The target was a transcriptional regulator with an XRE-family HTH domain from Litorivivens.

Target sequence: MNQKVKATKSERAAVVAEAVLETAHLLGMKDKTLAEVLGLSPGMVSNLRHGKAELEEGKHPFEMAVALIRIYRSLAGIVGLQEKHLRGWFNAHNADLGAVPAELVRKPQGLFTTLTYLDSHRAII

Starting nanobody, numbered sequentially along the chain: EVQLVESGGGVVQPGGSLRLSCVASRIIVSKRRMAWYRQTPGNQRDWLATILPDGELGYADSVKGRFTVSRDNAKNTVYLQMNSLRPEDTALYYCRDINYSYWGQGTLVTVSS

Predicted starting complex, target first:
């Protein structure tokens, strides 16, 4: 019983894959864009969705997926869980970032800049 | 703990049909990404077909047009309808919730004249 409390690497990767696919849906992100964020082909994103392929913990696509999920969680804490509010923020020009967050996340530097920005806006001073 | 029980395998002649069943407990199959795989001796498991919560279906090229995945939500069961069976379809067949690494014993399909 206690051994089932900890997830294996395969189980953790499966949870991350499900979460990032749901995150992309909630943010209104198409598979082509999600593939770009993860450093995968659009065909590989489809394979992940259907269980033909899996993410691998410790690899680049897994780390990008974790970052995007964290962006969603931080954003939801600021604007709430409604898709309209999430997508509204994500697709609007942000003066502090000097860009549209949906465009920033397509590249790793922009992805982590967006994450850091959102995390700093959840801090209590 | 999730449990998935595959059944409906058997011996069939080429060109024949079988319907496999996957009865689930502790999950609701209509809310999960459910998939079928098969394995031959000495090889890795191959993905065959998927049914998503919204009803979207996916098929491997090797089975497209011959196999159909479906579910019966009242019975909490996923099906694989296999038509036009070929000797190369001989394998151990598994059902899976894609989010879990659980693999049951599977159900054996043998296609032989």
């Amino acid at each position: 019983m206690n051994q089932k409390v900890k997830a294996t690497k395969s189980e953790r990767a499966a949870v991350v894959a499900e979460a990032v696919l749901e995150t992309a849906h909630l943010l209104g992100m198409k598979d082509k864009t999600l593939a770009e964020v993860l450093g995968l082909s659009p065909g590989m994103v489809s394979n992940l969705r259907h269980g033909k392929a899996e993410l691998e913990e410790g690899k680049h696509p897994f780390e990008m997926a974790v970052a995007l999920i964290r962006i969603y969680r931080s954003l939801a804490g600021i604007v709430g869980l409604q898709e309209k509010h999430l997508r509204g923020w994500f697709n609007a020009h942000n003066a502090d970032l000097g860009a549209v967050p949906a465009e920033l996340v397509r590249k790793p530097q922009g992805l982590f800049t967006t994450l850091t920005y959102l995390d700093s806006h959840r801090a209590i001073i | 703990e999730v449990q998935l029980v595959e059944s409906g395998g058997g011996v069939v002649q080429p060109g024949g049909s079988l319907r496999l069943s996957c009865v689930a407990s502790r999950i609701i199959v209509s809310k999960r990404r459910m998939a079928w795989y098969r394995q031959t001796p000495g090889n890795q498991r191959d993905w065959l077909a998927t049914i998503l919560p919204d009803g979207e279906l996916g098929y491997a090229d090797s089975v497209k047009g011959r196999f159909t995945v479906s579910r019966d939500n009242a019975k909490n069961t996923v099906y694989l309808q296999m038509n036009s069976l070929r000797p190369e379809d001989t394998a151990l067949y598994y059902c899976r919730d894609i989010n879990y690494s659980y693999w049951g014993q599977g159900t054996l399909v043998t296609v032989s004249s």

All structures and binding outcomes were computed, and none were measured experimentally.

## Round 1: P53K

The first edit replaced P53, a CDR2 residue with no steady target contact. The P53K variant was predicted to engage the target far more strongly than the starting design and became the baseline. K53 formed a salt bridge with target E18, while binder E56 lost its hydrogen bond to target H50. The gain may have reflected the charge pairing, the release of proline's backbone constraint, or both.

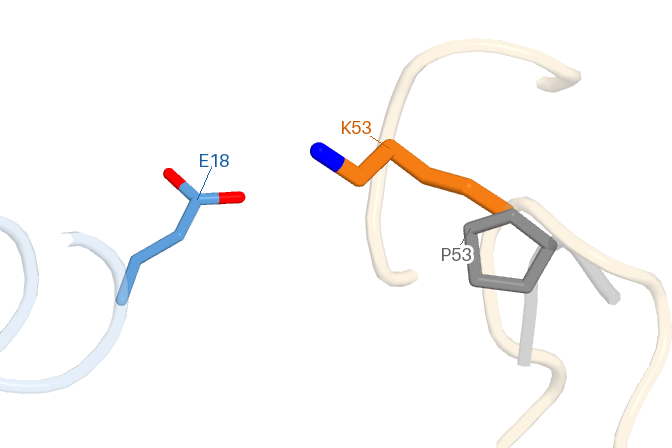
P53K beside target E18, with the old side chain gray, the new one orange and target residues blue. Here and below, any dashes link polar atoms that lie close in one sampled model; only those that persist from model to model count as bonds in the text.

## Round 2: K31R/N99S

K31 in CDR1 had no steady contact, whereas N99 in CDR3 hydrogen-bonded to target E18. According to the model, K31R/N99S likely enhanced binding, and both edits were carried forward. R31 made no steady contact either, but S99 kept the hydrogen bond and also packed against E18, and binder W47 gained contact with target G51. The shorter serine may have fitted more closely, although neither edit was tested alone.

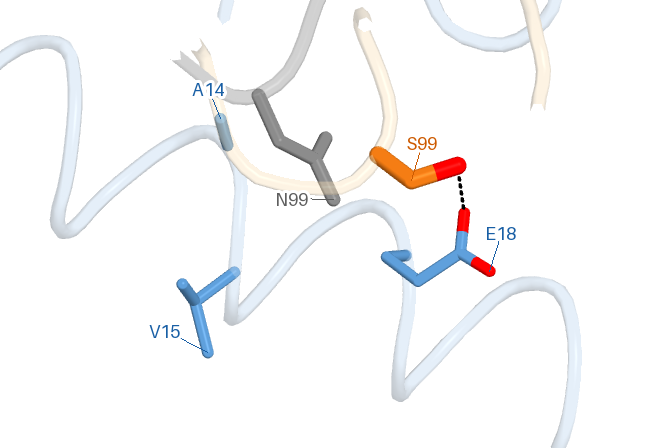
N99S near target A14, V15 and E18.

## Round 3: R33K

R33 in CDR1 formed a salt bridge with target E18 and hydrogen bonds to the target backbone at L48 and R49. The binder with R33K was predicted to underperform the baseline. Lysine kept the salt bridge and the bond to R49, against which it also packed, but lost the bond to L48. Arginine's branched guanidinium group probably reached more partners at once than a single amine could.

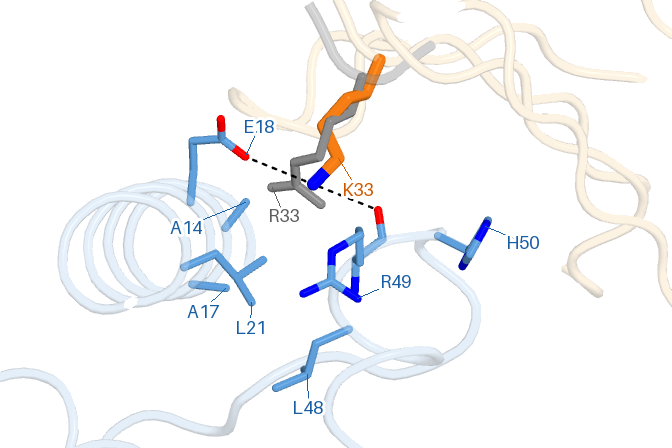
R33K among target E18, L48, R49 and H50.

## Round 4: G58I/S99T

G58 in CDR2 only grazed target H50, while S99 bonded to and packed against target E18. Under G58I/S99T, computed affinity fell sharply. I58 packed against H50 and T99 retained both interactions with E18, so the contacts did not explain the loss. Either β-branched side chain may have strained the fit.

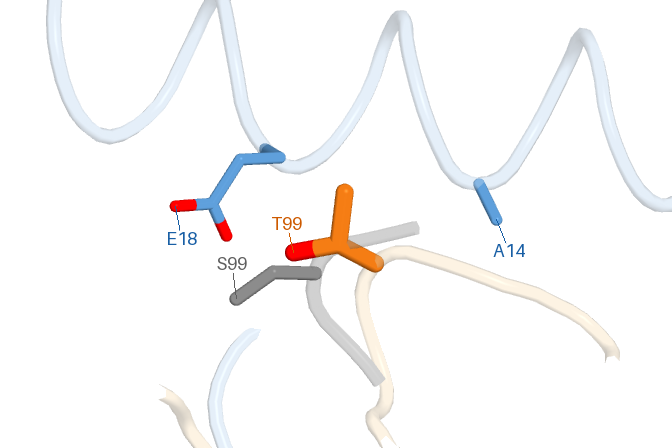
S99T near target A14 and E18.

## Round 5: G58A

G58, at the edge of target H50, was next changed alone. Modelled binding by the G58A variant resembled that of the baseline, which was retained. A58 packed against H50, and binder E56 regained its hydrogen bond to that histidine. There was apparently room for a methyl group, but the added contacts brought no clear benefit.

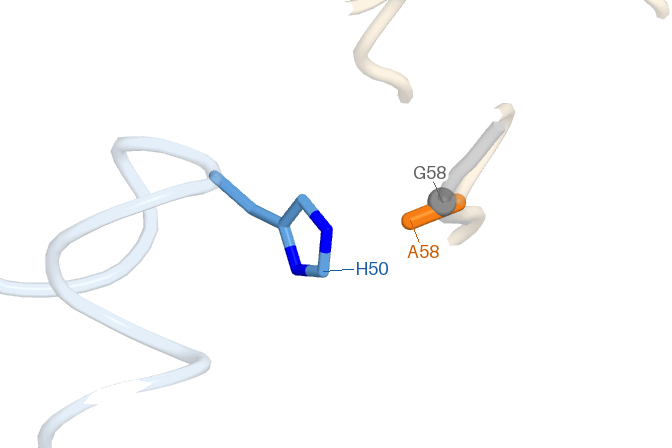
G58A beside target H50.

## Round 6: R33L/S99I

R33 and S99 both engaged target E18, and R33 also held the target backbone at L48 and R49. Predicted binding under R33L/S99I was severely impaired. The model could not place the binder reliably. Neither aliphatic side chain could donate a hydrogen bond, which plausibly left the carboxylate and backbone carbonyls short of partners.

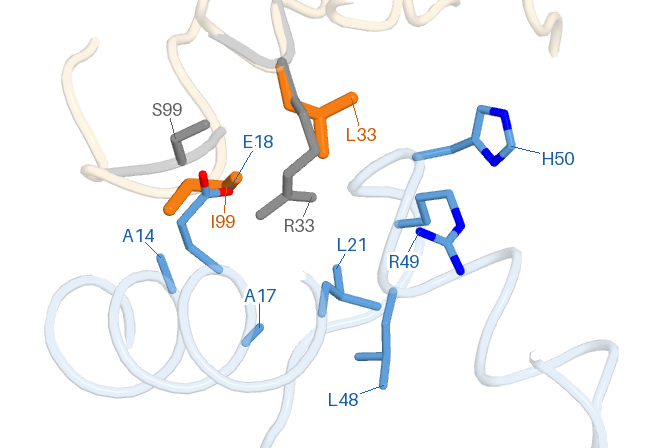
R33L/S99I laid onto the baseline's pose, near target E18, L48 and R49.

## Round 7: R96L

R96 in CDR3 formed a salt bridge with target E54. The R96L variant was expected to engage the target far less strongly than the baseline. L96 had no steady contact, and binder R33 and K53 both lost their salt bridges to target E18, which paired with binder R32 instead. These distant changes suggested that R96 helped to orient the whole nanobody.

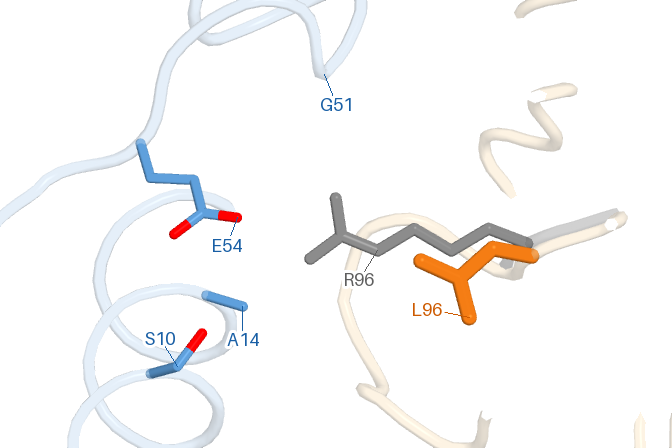
R96L near target G51 and E54.

## Round 8: K53Y/S101G

K53 paired with target E18, and S101 in CDR3 packed against target E11. The model indicated that K53Y/S101G likely had little effect on binding, and the baseline stood. Y53 made no steady contact, and G101 only brushed target E11 and A14. The K53 salt bridge thus seemed dispensable in this combination, so the gain in round 1 may have owed something to removing proline.

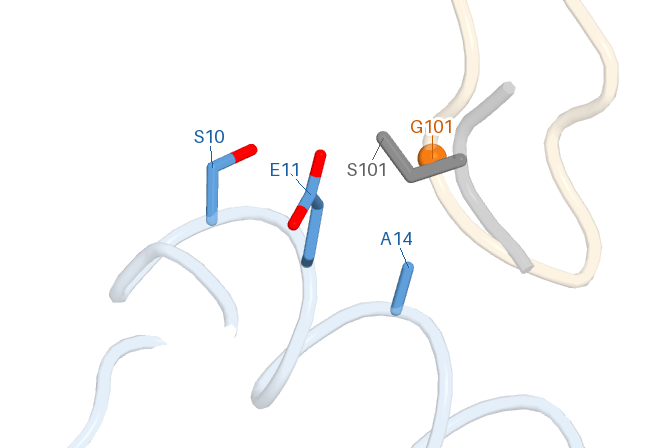
S101G near target S10, E11 and A14.

## Round 9: K53Y/S99A

Both residues changed here engaged target E18, K53 through its charge and S99 through a hydrogen bond and packing. The binder with K53Y/S99A was predicted to fall short of the baseline. Y53 again lacked steady contact, and A99 packed against E18 without bonding to it. Because K53Y had been tolerated in round 8, losing two polar partners of E18 together may have been the cause.

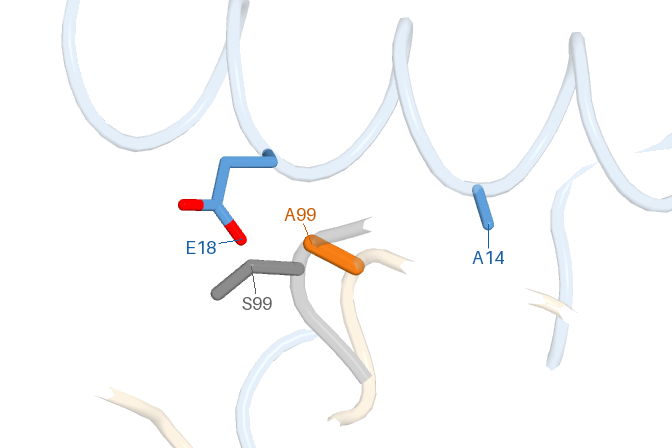
S99A near target A14 and E18.

## Round 10: E56S/I98W

E56 in CDR2 lay just within reach of target H50, while I98 in CDR3 packed against target H50 and G51. Under E56S/I98W, computed affinity dropped steeply. No dependable pose emerged. Tryptophan may have been too bulky for this closely packed site, although its effect was not separated from that of E56S.

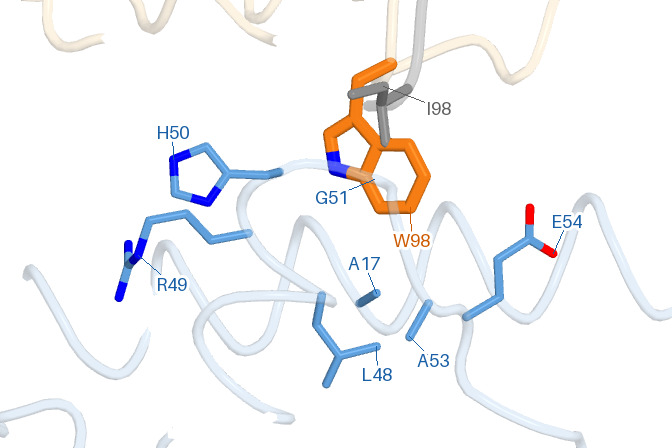
I98W near target R49, H50, G51 and E54.

## Round 11: R31I

R31 had no steady contact with the target. Modelled binding by the R31I variant was similar to that of the baseline, and the edit was not kept. I31 likewise made no steady contact; binder S101 gained a hydrogen bond to target S10, and binder W47 lost its packing against target G51. Position 31 appeared to matter little, consistent with serine having driven the gain in round 2.

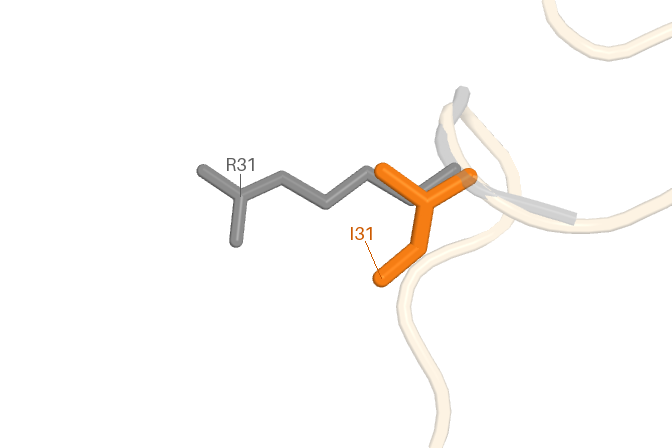
R31I, with no target residue close enough to be drawn.

## Round 12: E56L

E56 made only glancing contact with target H50. Predicted binding under E56L was preserved, leaving the baseline unchanged. L56 had no steady contact, while binder Y37 gained packing against target G51. The acidic group seemed unnecessary, which made tryptophan the likelier cause of the loss in round 10.

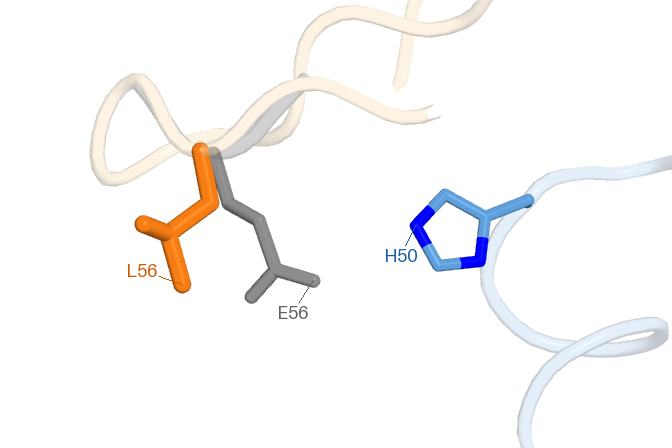
E56L near target H50.

## Round 13: R33I/S99N

R33 linked target E18 to the L48 and R49 backbone, and S99 hydrogen-bonded to E18. The R33I/S99N variant was predicted to engage the target much more weakly than the baseline. Its placement was uncertain, so no contacts could be assigned. Asparagine had supported an interface in the starting design, which pointed to the loss of arginine as the likely main cause.

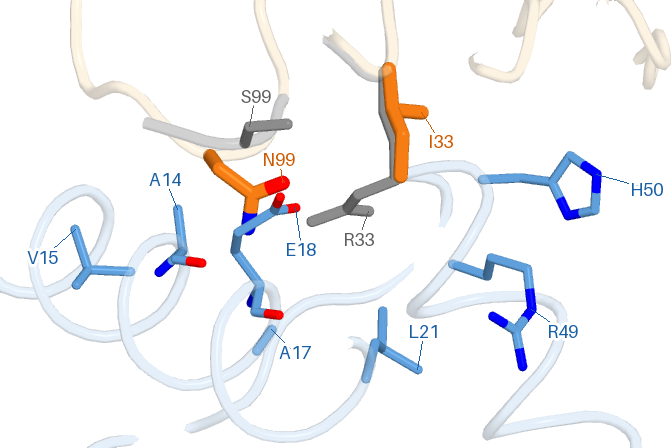
R33I/S99N laid onto the baseline's pose, near target E18, R49 and H50.

## Round 14: L52R/R96K

L52 in CDR2 packed against target R49 and H50, and R96 paired with target E54. In the model, L52R/R96K greatly diminished binding. The complex had no trustworthy arrangement. R52 may have been repelled by target R49, or K96 may have failed to reproduce arginine's reach and geometry; the two effects could not be separated.

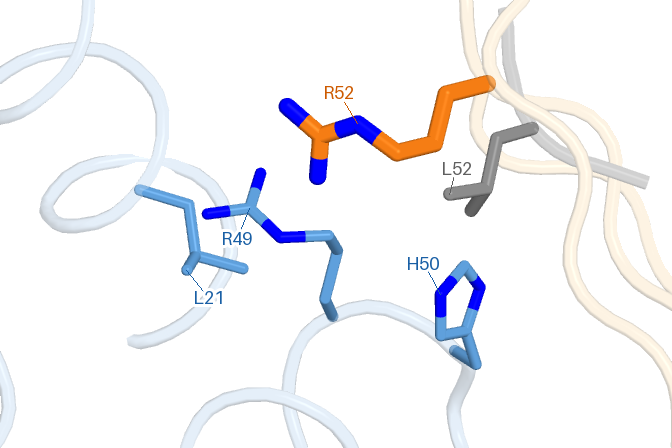
L52R near target L21, R49 and H50.

## Round 15: L57M/S99G

L57 in CDR2 skimmed target H50, while S99 bonded to and packed against target E18. The binder with L57M/S99G was expected to roughly match the baseline, which was kept. M57 had no steady contact, and G99 only lightly touched target A14, V15 and E18. The serine hydroxyl therefore seemed inessential here, perhaps because R33 and K53 were still available to E18.

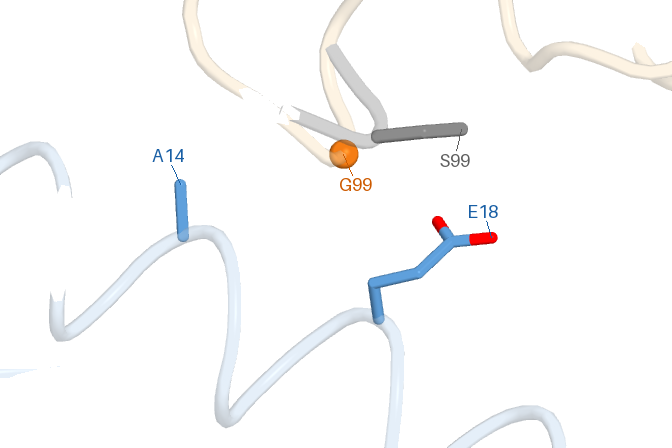
S99G near target A14 and E18.

## Round 16: I98V/Y100R

In CDR3, I98 packed against target H50 and G51, and Y100 against target V15. Under I98V/Y100R, computed affinity rose, and both edits were adopted. V98 packed only against G51, and R100 grazed target E11, A14 and V15. Binder S101 gained a hydrogen bond to target S10, while binder W47 lost contact with G51. The contacts offered no clear explanation, though a smaller residue at 98 or added positive charge near the acidic helix may have helped.

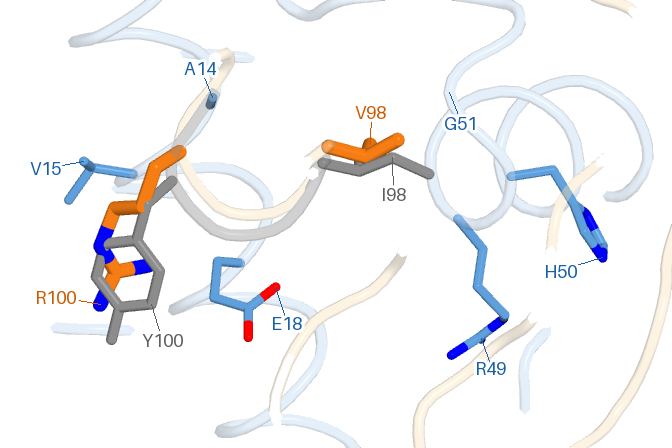
I98V/Y100R near target A14, V15, H50 and G51.

## The resulting design

The best design carried K31R/P53K/I98V/N99S/Y100R. It had a confidently modelled interface and was predicted to bind far better than the starting nanobody.

Final sequence: EVQLVESGGGVVQPGGSLRLSCVASRIIVSRRRMAWYRQTPGNQRDWLATILKDGELGYADSVKGRFTVSRDNAKNTVYLQMNSLRPEDTALYYCRDVSRSYWGQGTLVTVSS

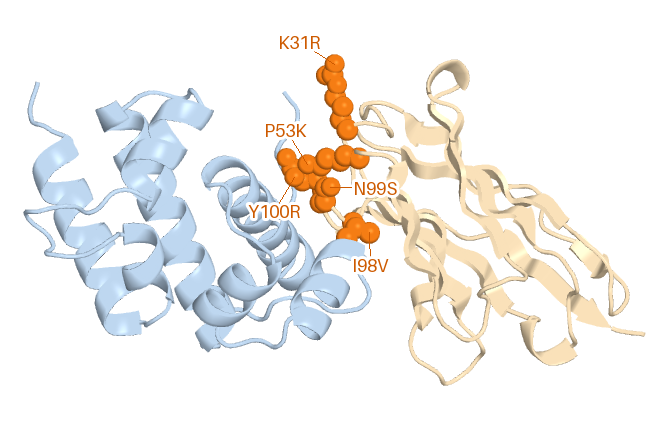
The final complex, with the target pale blue, the binder pale orange and side chains that differ from the start as orange spheres.

For this target, the predictions favored two arginine anchors on the binder: R33, joining target E18 to the L48 and R49 backbone, and R96, paired with target E54. Binder Y37, W47 and T50, never varied, hydrogen-bonded to the target backbone at H50 and G51, while the nonpolar L52 packed against target R49 and H50.

Around this core, the predictions favored lysine over proline at binder position 53 and a small residue such as serine at 99, with at least one of the two offering target E18 a polar partner. A compact aliphatic residue suited 98, with valine doing best alongside R100. Positions 31, 56, 57 and 101 tolerated the changes that left these core residues intact, and 58 accepted alanine. The predictions disfavored replacing either anchor, even with lysine, and combinations that placed tryptophan at 98, arginine at 52, or β-branched residues at 58 and 99.